# A nanobody against a Thermus DUF6883 domain

The binder covers a patch of strands and neighboring loops on a DUF6883 domain-containing protein from Thermus, where aromatic and aliphatic side chains lie among charged ones. All structures and outcomes here are computed, and none is measured.

Target: MALGFSPEAPEALEEALLRHTEEAEEVARRPGFLGQGLVLVLRGPLRGPRREVLLQSVWYLEEEGAAARLVTAYPWRGR

Starting nanobody: QVQLQESGGGLVQAGGSLRLSCAASGTLDGVVATGWYRQAPGKERELVAGISRGGGTIYADSVKGRFTISRDNAKNTVYLQMNSLKPEDTAVYYCAVEVFDEDNPNKGLYYWGQGTQVTVSS

Backbone model:
């Protein structure tokens, strides 16, 4: 990844994603599958060892307050 | 795009069992959940069972204790084990996936299979 993360040290990416979720703003929130669970969309920086990007990330939670699972993420280029 | 292929339907006597399979292909990285729905003639399509990306399951009250949904991530396949079948379980069973929609994040995208007929005789 151009951000400087190493596949041999996945903890750095995991920590960067955690910080991203702490700094990001919520841009969308909706019920998931048939009103079960929650789909949460965040937008904020993902900081790598070499540089950062603005990331939009999508998470699934079984319920409010549950552990989030990453669904997808991509660099955000909109205004 | 996601393509879904259901299999495992057929004719079975009341009290019998069937296992439905839903094999998924295509772009699967945005899948939020997979579910089984059914539609009997003259009725609305209804949820039967669902399994979320996190592994949580839900069931319609009418099938709890009789049906079990499960997932094999290596095969990208979701199963519905149907035990103690009743004539009222007769329907076309559809597999569906909910996928995150980048263009409309407040709604999911749903992809559907063609359906597989389950007929339970008395």
């Amino acid at each position: 990844m151009a951000l400087g993360f190493s596949p041999e040290a996945p903890e750095a990416l995991e920590e960067a994603l955690l910080r991203h979720t702490e700094e990001a703003e919520e841009v969308a929130r909706r019920p998931g599958f048939l009103g079960q669970g929650l789909v949460l969309v965040l937008r904020g920086p993902l900081r790598g060892p070499r540089r950062e990007v603005l990331l939009q990330s999508v998470w699934y939670l079984e319920e409010e307050g549950a552990a989030a699972r990453l669904v997808t993420a991509y660099p955000w280029r909109g205004r | 795009q996601v393509q879904l292929q259901e299999s495992g339907g057929g004719l079975v006597q009341a009290g019998g069992s069937l296992r439905l399979s839903c094999a998924a292909s295509g772009t699967l990285d945005g899948v939020v959940a997979t579910g089984w729905y059914r539609q009997a003639p003259g009725k609305e399509r209804e949820l039967v069972a669902g399994i979320s990306r996190g592994g949580g399951t839900i069931y319609a009250d009418s099938v709890k204790g009789r049906f079990t949904i499960s997932r094999d991530n290596a095969k990208n396949t979701v199963y519905l084990q149907m035990n103690s079948l009743k004539p009222e379980d007769t329907a076309v069973y559809y597999c569906a996936v909910e996928v995150f929609d980048e263009d409309n994040p407040n709604k999911g995208l749903y992809y559907w299979g063609q359906g597989t007929q389950v007929t339970v005789s008395s």

Numbering is sequential along each chain and follows no antibody scheme. Each mutant is made from, and compared with, the best design so far.

## 1. A33Q

Q: In CDR1, A33 rests against target F33. What does A33Q do?

A: The modelled interface improves, and Q33 is kept. It contacts target G32, F33, L34 and Y60, hydrogen-bonding to Y60 and the backbone of F33, L34 and Q36. The longer side chain probably brings its amide to loop atoms that alanine cannot reach.

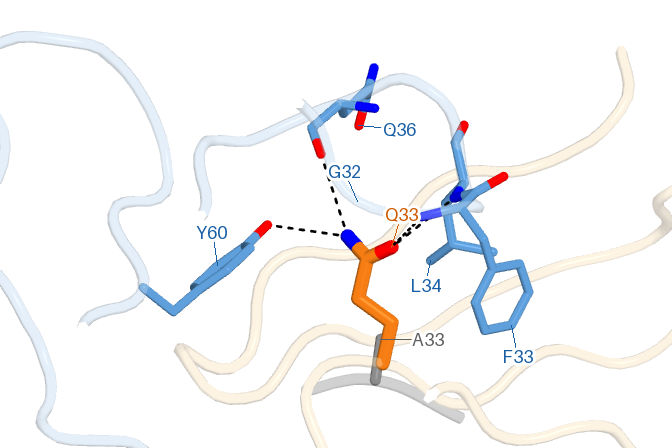
A33Q (old side chain gray, new orange) with target G32, F33, L34, Q36 and Y60 (blue). Here and below, any dashes link polar atoms that lie close in one sampled model; a bond that most other predictions lack is treated as absent in the text.

## 2. F100L

Q: F100 in CDR3 lies on target V39, V41 and V58. How does F100L fare?

A: It is predicted to be strongly deleterious. No reliable binding pose emerges, suggesting that leucine is too small for this valine patch.

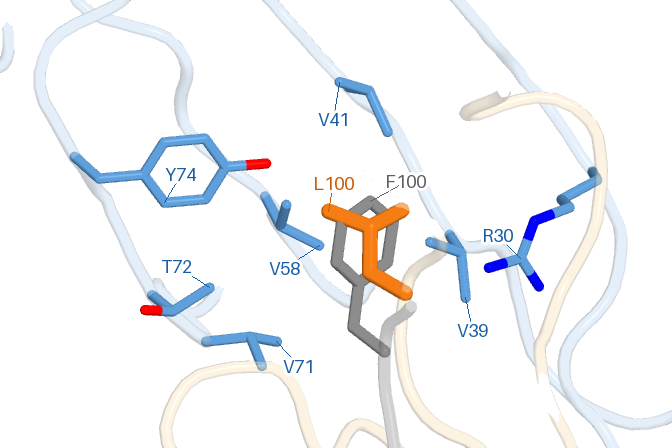
F100L with target V39, V41, V58 and Y74.

## 3. E98I

Q: CDR3's E98 forms a salt bridge with target R30, touches F33 and hydrogen-bonds to its backbone. What follows from E98I?

A: The mutant underperforms badly in silico and cannot be placed with confidence. Isoleucine can form neither polar interaction, which is the likely cause.

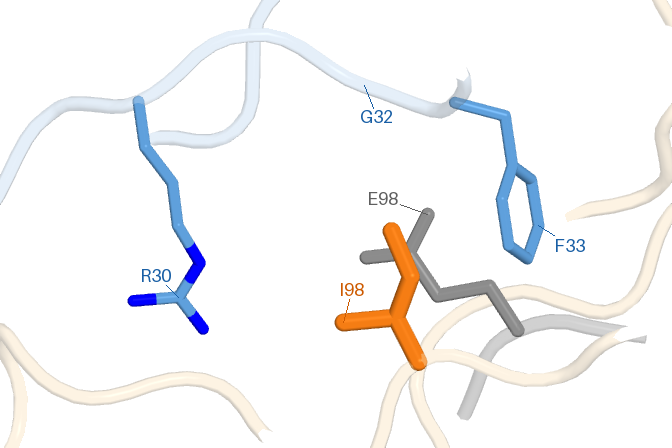
E98I with target R30, G32 and F33.

## 4. V32A/G56A

Q: V32 in CDR1 touches target Y60, and the backbone of G56 in CDR2 hydrogen-bonds to target E62. What about V32A/G56A?

A: The pair is computed to be highly unfavorable, leaving the pose uncertain. Lost packing or a strained CDR2 turn could be responsible.

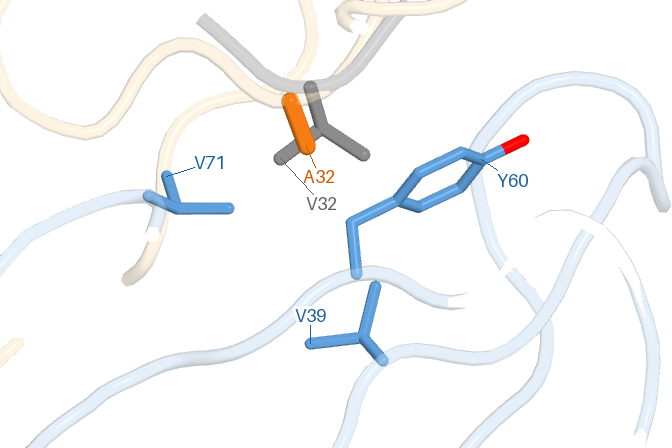
V32A with target V39, Y60 and V71.

## 5. R53I/P105I

Q: R53 in CDR2 meets target Y60, V71 and the L70 backbone, while CDR3's P105 makes a backbone hydrogen bond to target R30. What does R53I/P105I do?

A: It outperforms in silico, and both replacements are carried forward. I53 lies against target Y60, R69 and V71, I105 meets V27 and A28, and binder F100 gains target Y74. Nonpolar packing may outweigh the lost hydrogen bonds, but neither replacement can be credited alone.

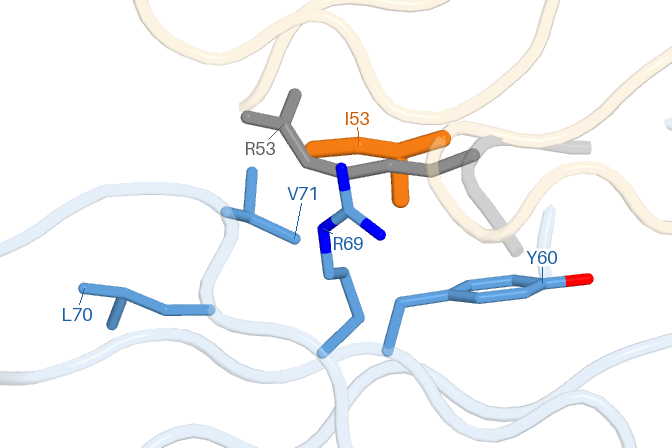
R53I with target Y60, R69, L70 and V71.

## 6. S52Y/I58L

Q: In CDR2, S52 touches target Y60 and hydrogen-bonds to E62, while I58 touches target Q36. How does S52Y/I58L fare?

A: The modelled interface deteriorates sharply. Both new residues contact target L34, but the bond from position 52 to E62 disappears, as do Q33's bonds to target F33, Q36 and Y60. The added bulk may crowd Q33.

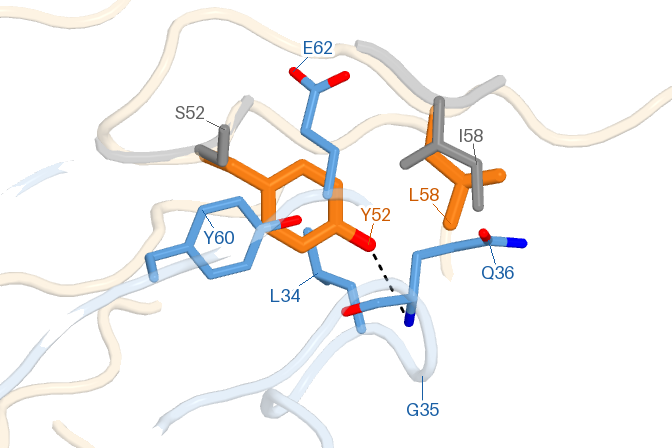
S52Y/I58L with target L34, Q36, Y60 and E62.

## 7. E102P

Q: E102 in CDR3 leans on target Y74. What does E102P change?

A: It is predicted to be neutral and is not kept. Proline also touches Y74, so the charge seems dispensable.

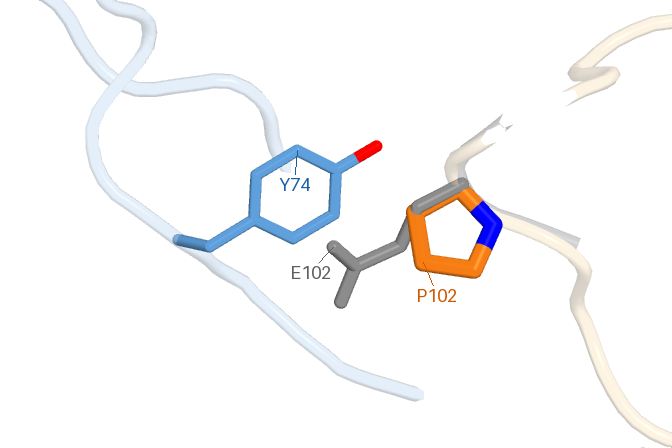
E102P with target Y74.

## 8. G50L/E98M

Q: G50 in CDR2 grazes target L34, and E98 pairs with target R30. What comes of G50L/E98M?

A: The result is computed to be very unfavorable. L50 adds only glancing contact, M98 retains target F33 without the polar bonds, and Q33 loses backbone bonds to target L34 and Q36. New hydrogen bonds elsewhere apparently cannot compensate.

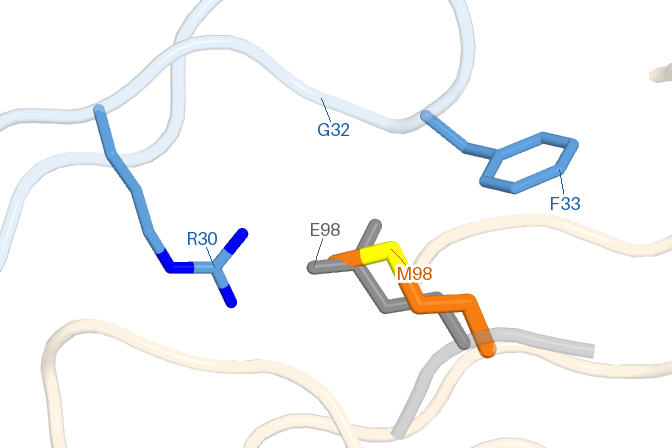
E98M with target R30, G32 and F33.

## 9. V32I

Q: CDR1's V32 sits against target Y60. What is the effect of V32I?

A: The mutant performs about the same in silico, so valine stays. I32 also reaches target V39 and V71, while framework Y37 loses target L34, possibly offsetting the gain.

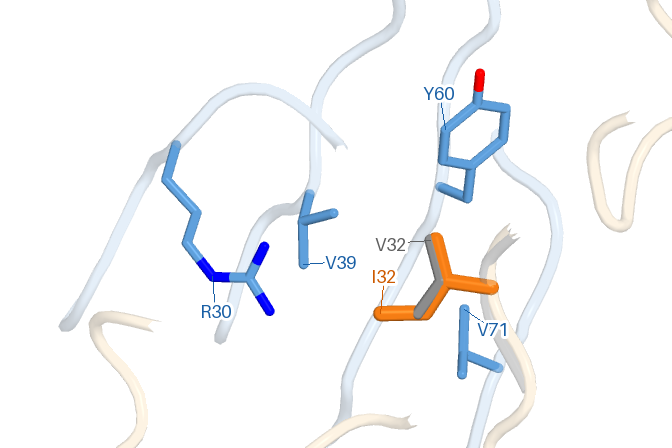
V32I with target V39, Y60 and V71.

## 10. A96P/F100L

Q: In CDR3, A96 touches target F33, and F100 covers target V39, V41, V58 and Y74. How does A96P/F100L do?

A: It underperforms severely in silico. P96 still meets F33, but L100 loses V39 and V41. This fits the earlier result with F100L alone, though proline may contribute.

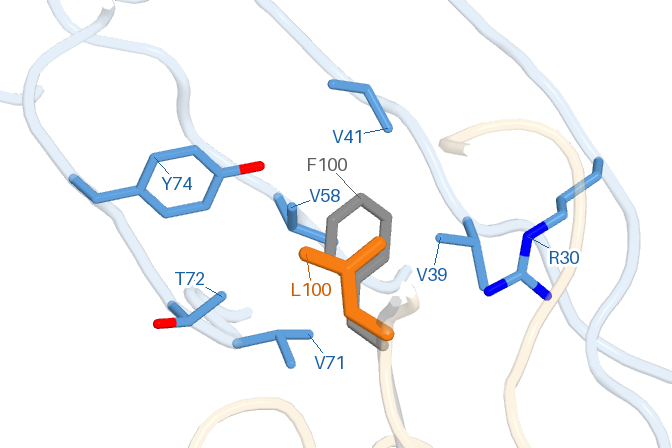
F100L with target V39, V41, V58 and Y74.

## 11. S52N/G54L

Q: In CDR2, S52 touches target Y60 and bonds to E62, while G54 skims Y60, E62 and R69. What does S52N/G54L do?

A: The pair is predicted to be deleterious. N52 hydrogen-bonds to Y60 and E62, and L54 contacts all of G54's neighbors, yet binder G56 loses its bond to E62. Larger side chains may displace the loop.

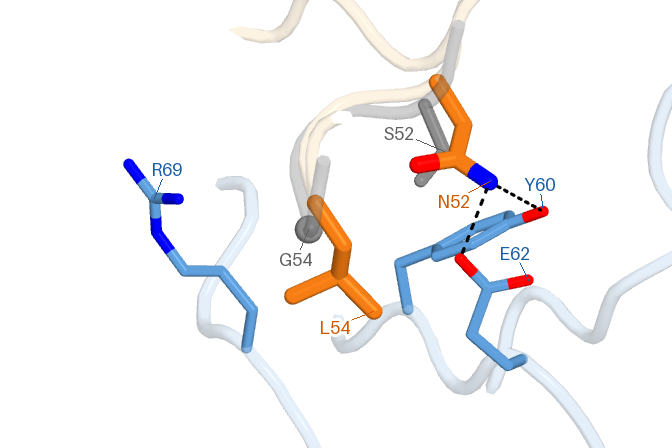
S52N/G54L with target Y60, E62 and R69.

## 12. G54S/G55S

Q: CDR2's G54 lightly brushes target Y60, E62 and R69, and G55 brushes E62. What follows from G54S/G55S?

A: The change is computed to be favorable, and both serines are kept. S54 settles against Y60 and E62, while S55 remains peripheral. Together they may add contact and limit loop flexibility without crowding.

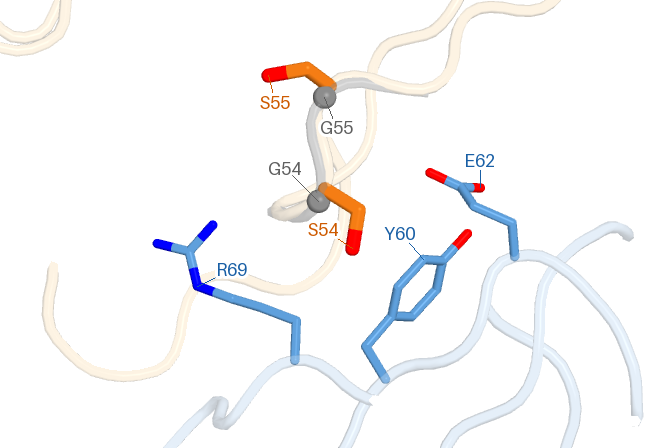
G54S/G55S with target Y60, E62 and R69.

## 13. E102P

Q: With the serines in place, E102 still touches target Y74. How does E102P fare now?

A: The modelled interface is essentially unchanged, and glutamate stays. Proline again maintains the Y74 contact.

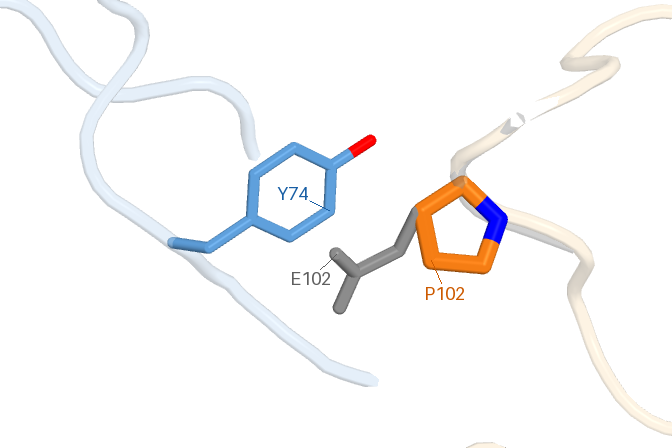
E102P with target Y74.

## 14. E102M

Q: What does E102M do at that same contact with target Y74?

A: It is predicted to be neutral and is set aside. M102 touches Y74, while binder E98 slips off target G32. Position 102 appears tolerant of varied chemistry.

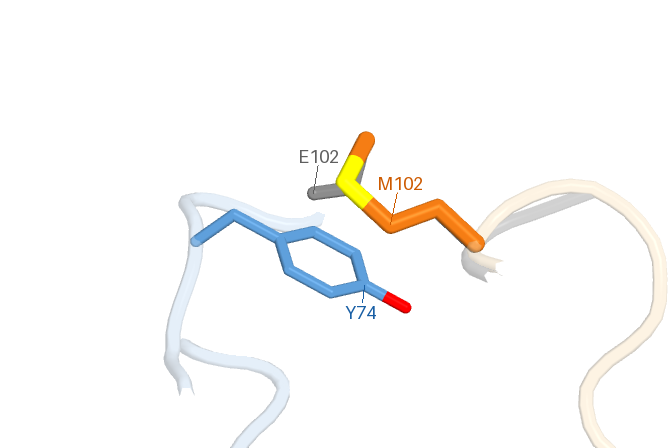
E102M with target Y74.

## 15. V97Y/E98R

Q: In CDR3, V97 grazes target F33, while E98 engages target R30, G32 and F33. What about V97Y/E98R?

A: The modelled interface deteriorates greatly. Y97 finds no stable partner, and R98 touches only F33. The salt bridge is gone, and arginine probably repels R30, though tyrosine's share is unknown.

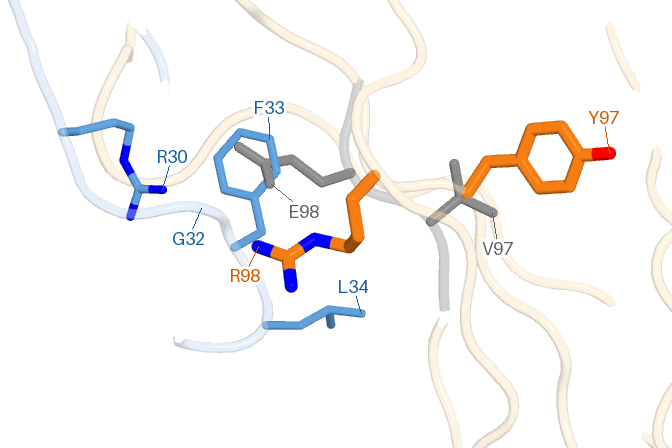
V97Y/E98R with target R30, G32, F33 and L34.

## 16. E98Q/K107Q

Q: E98 is paired with target R30, which K107, also in CDR3, only brushes. How does E98Q/K107Q fare?

A: It underperforms in silico. Q98 touches target F33 but loses the salt bridge and backbone bond, while Q107 stays marginal. Glutamine has nearly glutamate's shape, so charge likely matters, although K107Q is not tested alone.

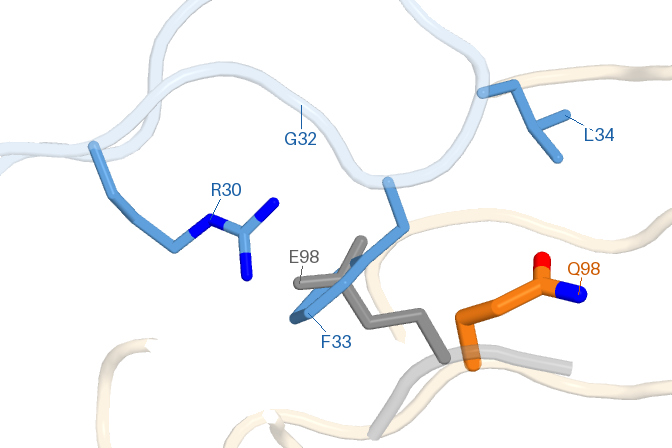
E98Q with target R30, G32, F33 and L34.

## 17. I53L/S55V

Q: In CDR2, I53 contacts target Y60, R69 and V71, and S55 skims target E62. What does I53L/S55V do?

A: The pair is computed to be unfavorable. L53 loses V71 and a backbone bond to R69, V55 touches R69, and binder S52's hydrogen bond moves from E62 to Y60. The altered shapes may shift the loop.

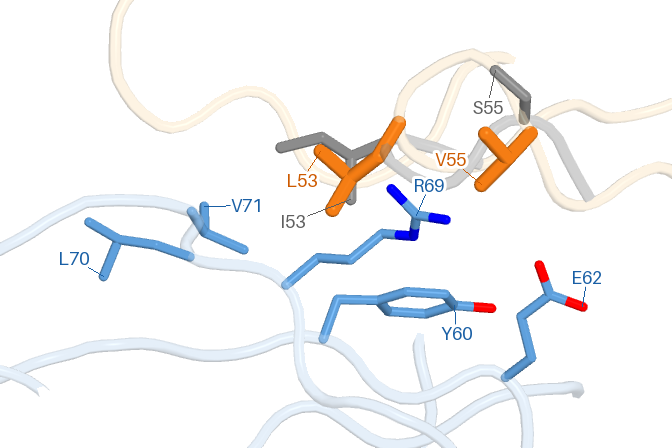
I53L/S55V with target Y60, E62, R69 and V71.

## What this target wants

The best design carries A33Q/R53I/G54S/G55S/P105I. It far outperforms the start in silico, with a confidently predicted interface.

Final nanobody: QVQLQESGGGLVQAGGSLRLSCAASGTLDGVVQTGWYRQAPGKERELVAGISISSGTIYADSVKGRFTISRDNAKNTVYLQMNSLKPEDTAVYYCAVEVFDEDNINKGLYYWGQGTQVTVSS

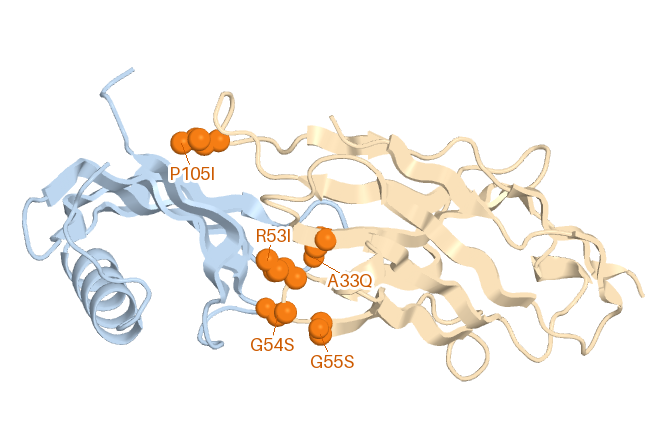
The final complex, with the target pale blue, the binder pale orange and changed side chains as orange spheres.

The predictions favor glutamine at binder position 33 to hydrogen-bond with the target's F33–Q36 loop and Y60, glutamate at 98 opposite target R30, and phenylalanine at 100 over the valine patch. Binder Y37, A96 and Y110 surround target F33, though their individual contributions are untested.

They also favor isoleucines at 53 and 105, tested together, and small residues at 52 and 54–56 near target Y60 and E62. Position 32 accepts valine or isoleucine, and 102 accepts glutamate, proline or methionine.

The changes to avoid, by these predictions, are removing the negative charge at 98, shrinking F100 to leucine and crowding CDR2. Extra contacts count for little in the models when established hydrogen bonds are lost around Q33, E98 or target E62.